The site on small ribosomal subunit protein uS17, from the Patescibacteria group, poses a problem of mixed chemistry. Its strands and adjoining loops expose aliphatic side chains among hydroxyls, backbone groups and positive charges, so a nanobody has to cover greasy surface without leaving buried polar groups unpaired.

Target sequence: MTTEQAKKRKLIGTVVSDKMQKTRVVLVARLKKHPKYLKYYKASTKLKAHDEDNAYHTGDVVTIEETRPLSKEKRWKIIGKVEKNDAKRHPEQSEGSQQADNKQ

Starting nanobody: QVQLVESGGGLVQAGGSLRLSCAASGISFDRLSMAWYRQDPGKQRALVARIFIDGTTYYDDSVKGRFTISRDNAKNTVHLQMNSLKPEDTAVYYCNALDYIDQRLYWGQGTQVTVSS

Here is the predicted structure of the unmutated complex.
Amino acid sequence: MTTEQAKKRKLIGTVVSDKMQKTRVVLVARLKKHPKYLKYYKASTKLKAHDEDNAYHTGDVVTIEETRPLSKEKRWKIIGKVEKNDAKRHPEQSEGSQQADNKQ
Amino acid sequence: QVQLVESGGGLVQAGGSLRLSCAASGISFDRLSMAWYRQDPGKQRALVARIFIDGTTYYDDSVKGRFTISRDNAKNTVHLQMNSLKPEDTAVYYCNALDYIDQRLYWGQGTQVTVSS
């Protein structure tokens, strides 16, 4: 379990389509540092990611993980939502309901 | 410290226009994708539009053709031009930033948009 999991790539992206069963289209952007100019350049691409329970919807920011090919086009799975709010950084702005798990 | 400050909300008649602005500070803007979400009372925030680092855009189907997201990297701002507004566009609009280096989301405080018939 150890070495293979340590080499699985993870990417962050935004779900831009949830129309397919068990599949989400996720738009990912990458920053790559140009080796000569020491500047970032940007690329975006759409990836199909597996969502077994149809739990993720358009607009969600998710982490996707590389996996064995589930089909010829689907080599990623969604492993969770990105933690998405400043409420944990500014607890007085978070009402009690948003901190039901740890407001104290 | 990262800050997102929205402006441009308000009351407008149906069919009218508003332009929302969001200024980002405390972080390099060129590594952020920027978005607008909106929230009706008692509901979860919904993505309205996102502009990615490379300028690629995404729009929810309900706003395509009416809303335009844009970014000004020199001024560290993102804008949402909202045309042909409908009463169902009434919501609190939130600026959102995704930092691909830190893998964190940041939110503004929100600005109210109210569209009356």
């Amino acid at each position: 379990m150890t070495t293979e999991q340590a080499k699985k790539r993870k990417l962050i992206g935004t779900v831009v389509s949830d129309k397919m069963q068990k599949t989400r289209v996720v738009l990912v952007a990458r920053l790559k540092k140009h080796p000569k100019y020491l500047k970032y350049y940007k690329a975006s691409t759409k990836l199909k990611a597996h969502d077994e329970d149809n739990a993720y919807h358009t607009g969600d920011v998710v982490t996707i993980e590389e996996t064995r090919p589930l089909s010829k086009e689907k080599r990623w799975k969604i492993i969770g939502k990105v933690e998405k709010n400043d409420a944990k950084r500014h607890p007085e702005q978070s009402e009690g309901s948003q901190q039901a798990d740890n407001k104290q | 410290q990262v800050q997102l400050v929205e402006s441009g909300g308000g009351l407008v008649q149906a069919g009218g226009s508003l332009r929302l602005s969001c200024a980002a500070s405390g972080i390099s803007f060129d590594r952020l994708s920027m978005a607008w979400y909106r929230q009706d009372p008692g509901k979860q925030r919904a993505l309205v539009a996102r502009i990615f680092i490379d300028g690629t855009t995404y729009y929810d189907d309900s706003v395509k053709g009416r809303f335009t997201i844009s970014r000004d990297n020199a001024k560290n701002t993102v804008h949402l031009q909202m045309n042909s507004l409908k009463p169902e566009d009434t919501a609190v609009y939130y600026c959102n930033a995704l930092d691909y280096i830190d893998q964190r989301l940041y939110w503004g405080q929100g600005t109210q948009v109210t569209v009356s018939s």

All structures, and all gains or losses in binding, are computed rather than measured. Numbering is sequential along each chain, not an antibody scheme, and residues belong to the binder unless marked as the target's.

## Mutant 1

R to S at position 31, with Y to R at position 106, is predicted to weaken binding. R31 only grazes target L31, as Y106 does target D86. These light contacts do not explain the loss, and the mutant has no reliable pose.

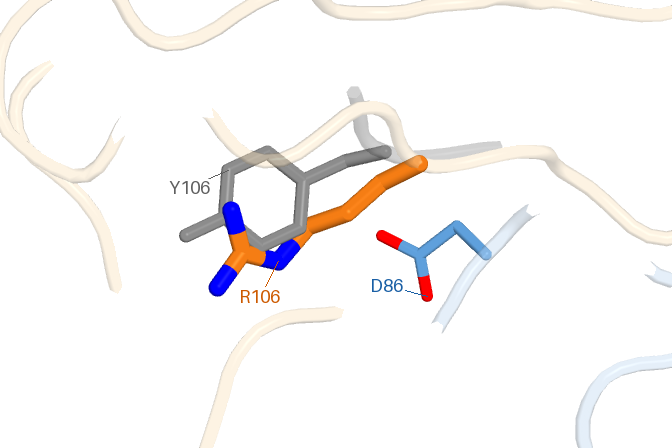
Y to R at position 106 near target D86, with the old side chain gray, the new one orange and the target blue. The close-ups each come from a single predicted structure, whose polar contacts are dashed; the text follows the consensus of the predictions, so the two can differ.

## Mutant 2

With I to F at position 101 and R to D at position 104, computed binding goes down. In CDR3, I101 lies against target L31, while R104 has no lasting partner. Either the bulkier ring or the charge reversal could be responsible; the new geometry is uncertain.

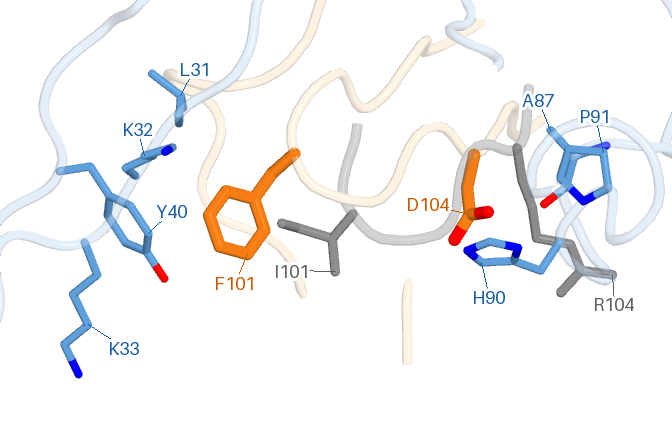
I to F at position 101 and R to D at position 104, with target residues including L31, K32 and K33.

## Mutant 3

D to R at position 54, Y to W at position 100 and Y to E at position 106 are predicted to weaken binding greatly, leaving no dependable pose. D54 hydrogen-bonds to target S44 and rests against target K42, where arginine would plausibly be repelled. Tryptophan may also disturb the fit of Y100 against target I12 and A29.

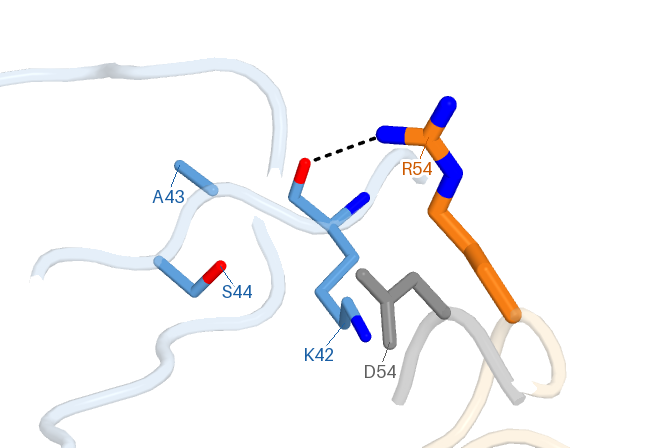
D to R at position 54 beside target K42, A43 and S44.

## Mutant 4

F to I at position 52 and Y to R at position 58 lower computed binding. These CDR2 rings cover target L27 and target V16 and T58, respectively. A charge beside valine may be unfavorable, though the mutant cannot be placed with confidence.

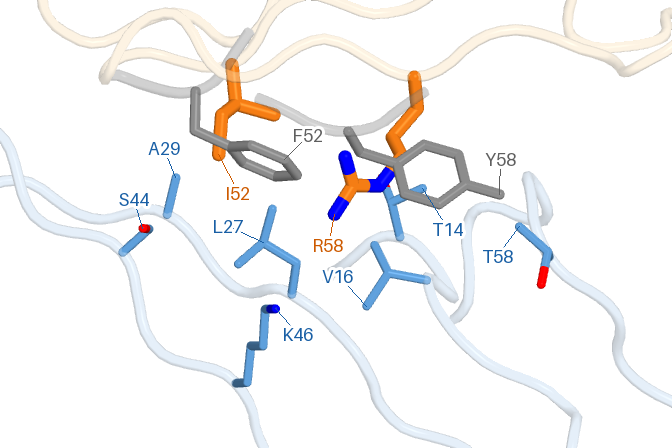
F to I at position 52 and Y to R at position 58, with target residues including V16, L27 and T58.

## Mutant 5

I to M at position 53, Y to F at position 58 and Q to I at position 103 are predicted to strengthen binding, making this the running best. I103 keeps target I12 and adds target V82, plausibly a better nonpolar match than glutamine. F58 covers target V16 and T58 without the hydroxyl. As the pose shifts, position 53 loses target L31 and K42, and W107 stops packing against target K84. No edit can be credited alone.

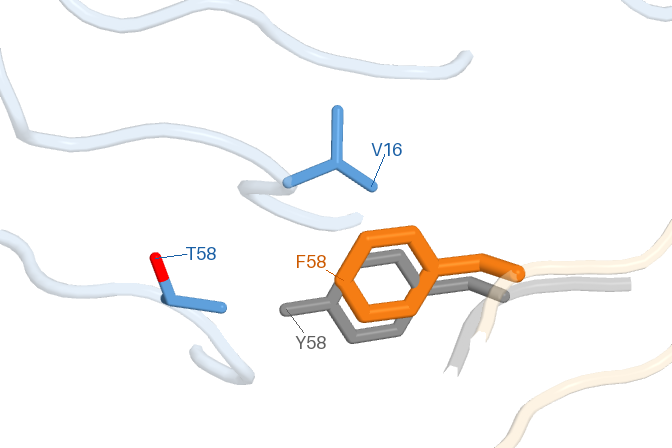
Y to F at position 58 beside target V16 and T58.

## Mutant 6

After D to S at position 30 and Y to L at position 100, computed binding falls. The binder moves, and leucine loses the contact Y100 makes with target A29, perhaps for lack of reach. Neither residue at position 30 engages the target steadily.

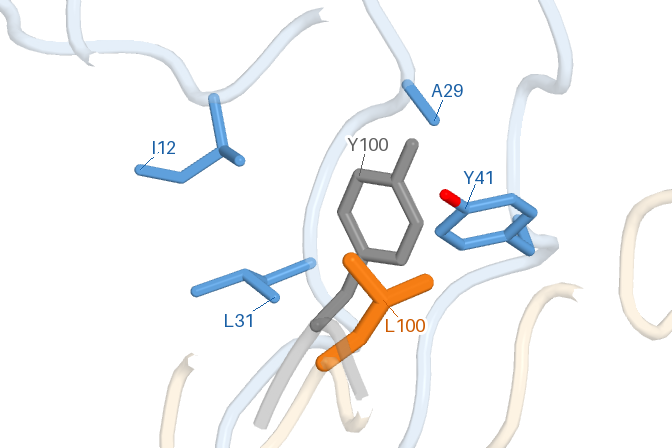
Y to L at position 100, with target I12, A29, L31 and Y41.

## Mutant 7

L to I at position 32 and D to N at position 99 raise computed binding, and both join the running best. Neither position holds a steady target contact before or after. The pose changes, so an indirect effect of loop shape or charge is possible, but the contacts offer no explanation.

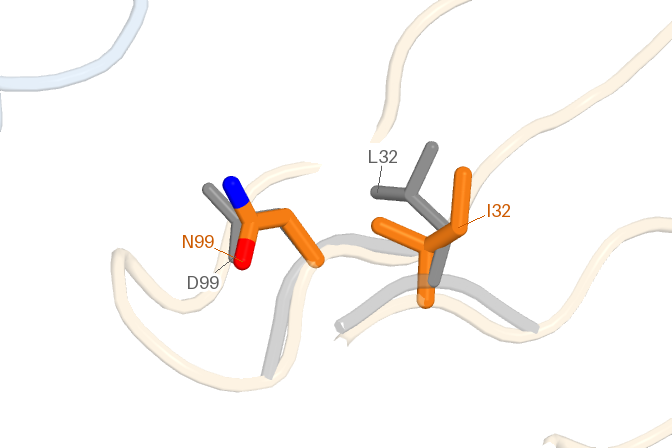
L to I at position 32 and D to N at position 99, with the old binder laid onto the new pose.

## Mutant 8

R to P at position 104 and L to Y at position 105 send computed binding sharply down, and no trustworthy pose emerges. L105 nestles against target V61, V82 and K84, where tyrosine may be too large. R104 merely brushes target N85, but proline could distort the CDR3 backbone.

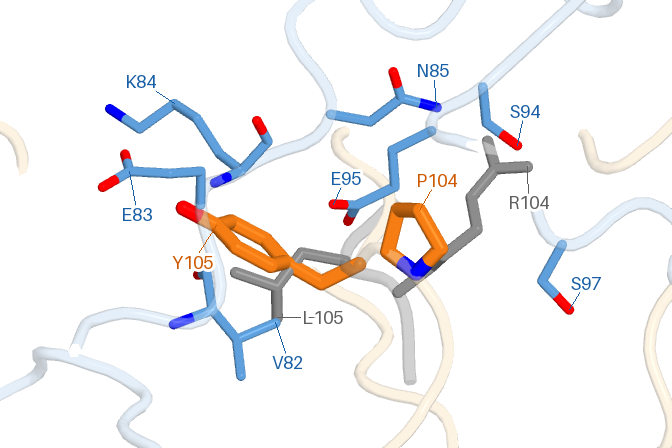
R to P at position 104 and L to Y at position 105, overlaid on the earlier pose near target V82, K84 and N85.

## Mutant 9

M to Q at position 53, F to L at position 58 and I to N at position 101 are predicted to weaken binding severely. In the running best, M53 meets target L31 and K42, F58 covers target V16 and T58, and I101 skims target L31. Each edit reduces nonpolar surface, a possible cause, although the resulting complex is uncertain.

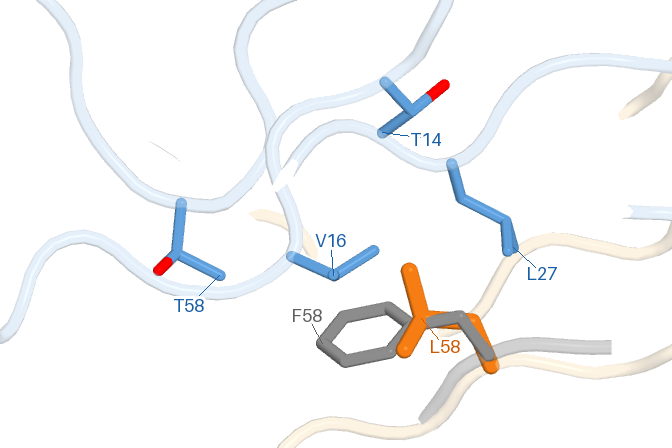
F to L at position 58 among target T14, V16, L27 and T58.

## Mutant 10

With D to N at position 102 and R to L at position 104, computed binding drops steeply. Position 102 still lacks a partner, and leucine grazes polar target E83 and N85, where arginine grazes only the latter. The binder shifts and T56 loses its packing against target S44. These modest changes hardly explain so large a loss.

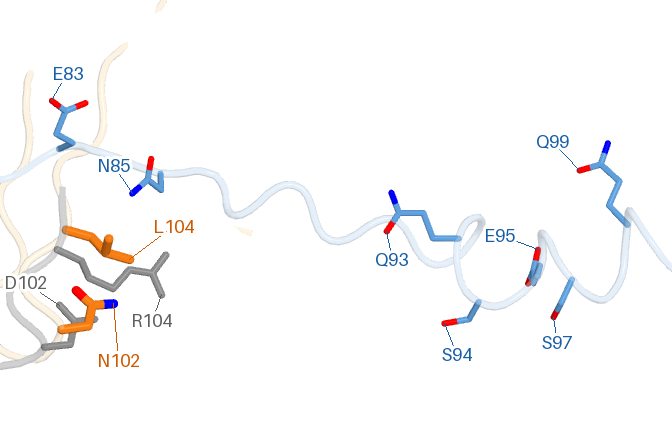
D to N at position 102 and R to L at position 104, with target residues including E83 and N85.

## Mutant 11

G to T at position 26 and F to S at position 52 are predicted to strengthen binding, and both are carried forward. Position 26 stays off the interface, while serine trades the ring's packing against target L27 and A29 for light touches there and at target S44. In the shifted pose, D30 gains a salt bridge to target K42, and M53 reaches target A29 and R30. Removing the ring may let the loops settle differently, though that edit is not isolated.

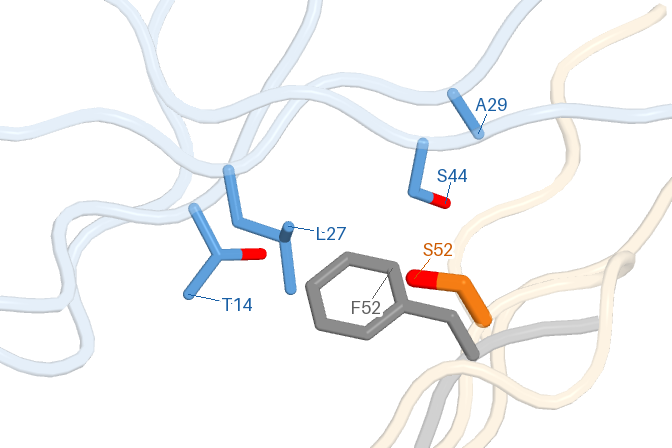
F to S at position 52 among target T14, L27, A29 and S44.

## Mutant 12

D to S at position 30 and Y to I at position 106 reduce computed binding. The salt bridge to target K42 gives way to a hydrogen bond from the S30 backbone, probably a poorer substitute. Y100 also loses its hydrogen bond to the backbone of target I12. Position 106 has no steady partner either way.

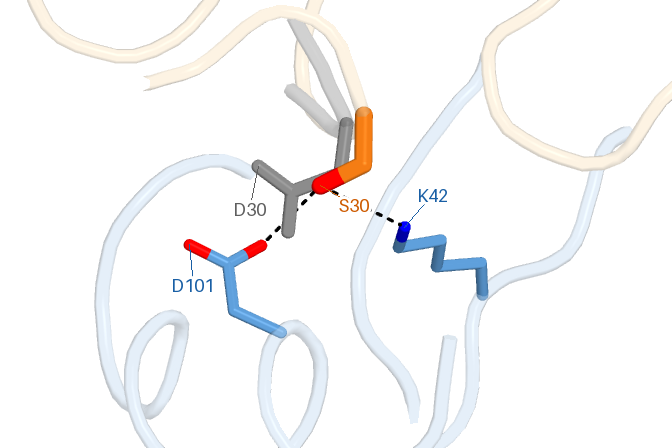
D to S at position 30 near target K42 and D101, with the old binder laid onto the new pose.

## Mutant 13

For R to F at position 31, T to S at position 56 and L to S at position 98, the predicted weakening is large, with no credible pose. R31 contacts target L31, T56 target S44, and L98 target I12 and V61. Serine at 98 may leave that aliphatic pair uncovered, but all three edits could contribute.

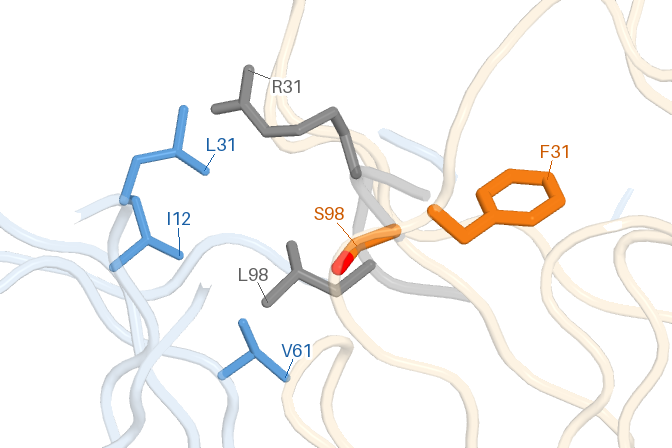
R to F at position 31 and L to S at position 98, overlaid on the earlier pose with target I12, L31 and V61.

## Mutant 14

D to R at position 30 and Y to S at position 100 cut computed binding heavily. The pose moves and both positions disengage. Arginine cannot pair with positive target K42, and serine seems too short to cover target I12 and A29 or reach the backbone there.

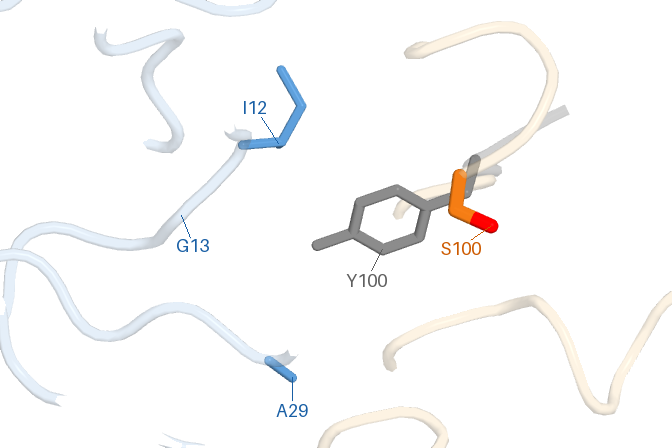
Y to S at position 100 beside target I12, G13 and A29.

## Mutant 15

D to T at position 30 and L to A at position 105 are predicted to weaken binding greatly. Threonine forfeits the salt bridge to target K42, and alanine only skims target V61 and V82, which leucine covers. The shifted binder gains a hydrogen bond from S52 to target S44, but L98 and Y100 both lose target I12, apparently a poor exchange.

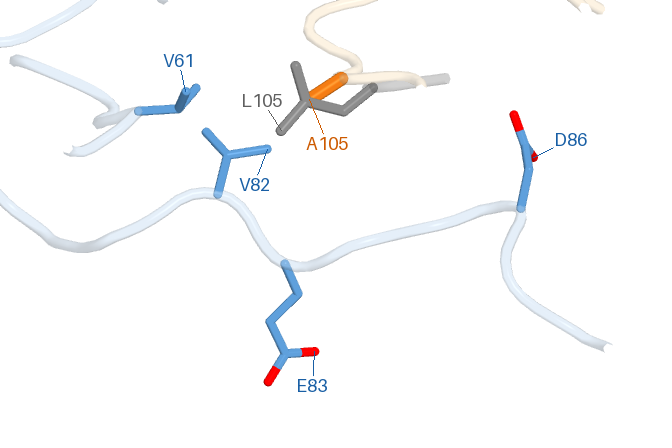
L to A at position 105 near target V61, V82, E83 and D86.

## Mutant 16

With T to H at position 56, Y to H at position 100 and Y to G at position 106, computed binding goes far down and no pose is convincing. Histidine may crowd target S44 at position 56 and fall short of the target I12 backbone at position 100. Y106 has no steady contact, but glycine could loosen CDR3.

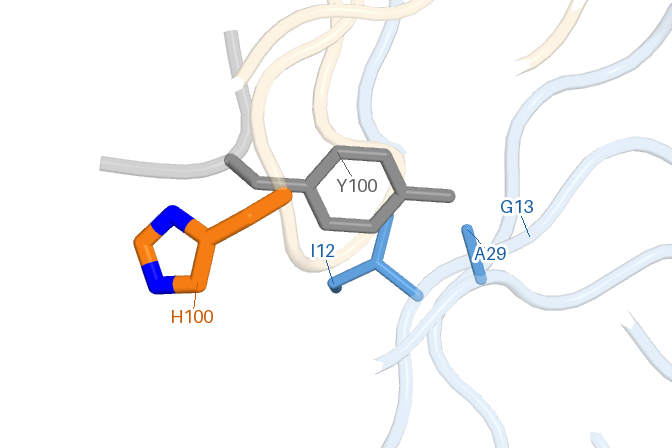
Y to H at position 100, overlaid on the earlier pose with target I12, G13 and A29.

## What the predictions favor

The overall best is mutant 11, which also carries the edits of mutants 5 and 7. Its predicted binding is far stronger than the starting design's, and its interface is modelled with moderate confidence.

Final sequence: QVQLVESGGGLVQAGGSLRLSCAASTISFDRISMAWYRQDPGKQRALVARISMDGTTFYDDSVKGRFTISRDNAKNTVHLQMNSLKPEDTAVYYCNALNYIDIRLYWGQGTQVTVSS

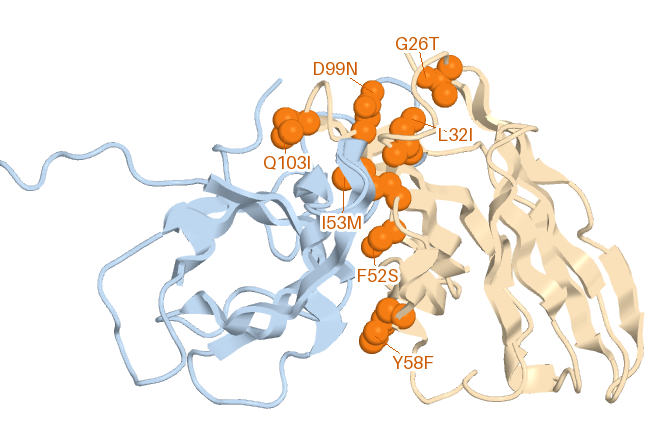
The final complex, with the target pale blue, the binder pale orange and side chains that differ from the start as orange spheres.

The predictions favor aliphatic L98, I103 and L105 over the patch of target I12, V61 and V82, with Y100 supplying both packing and a hydrogen bond to the target backbone. Nonpolar F58 suits target V16 and T58, and M53 suits target A29 and R30, alongside a small residue at position 52. Among polar partners, they favor acidic D30 and D54 around target K42 and S44, with hydrogen bonds retained from R50 to target T14 and from Y37 to the backbone of target G59.

Because the edits come in groups, the cautions are inferences: avoid positive charge facing target K42, small or polar replacements for L98 and L105, and substitutions of Y100. R104, which ends up against target D86, is also worth keeping, since every mutant that replaces it has lower computed binding.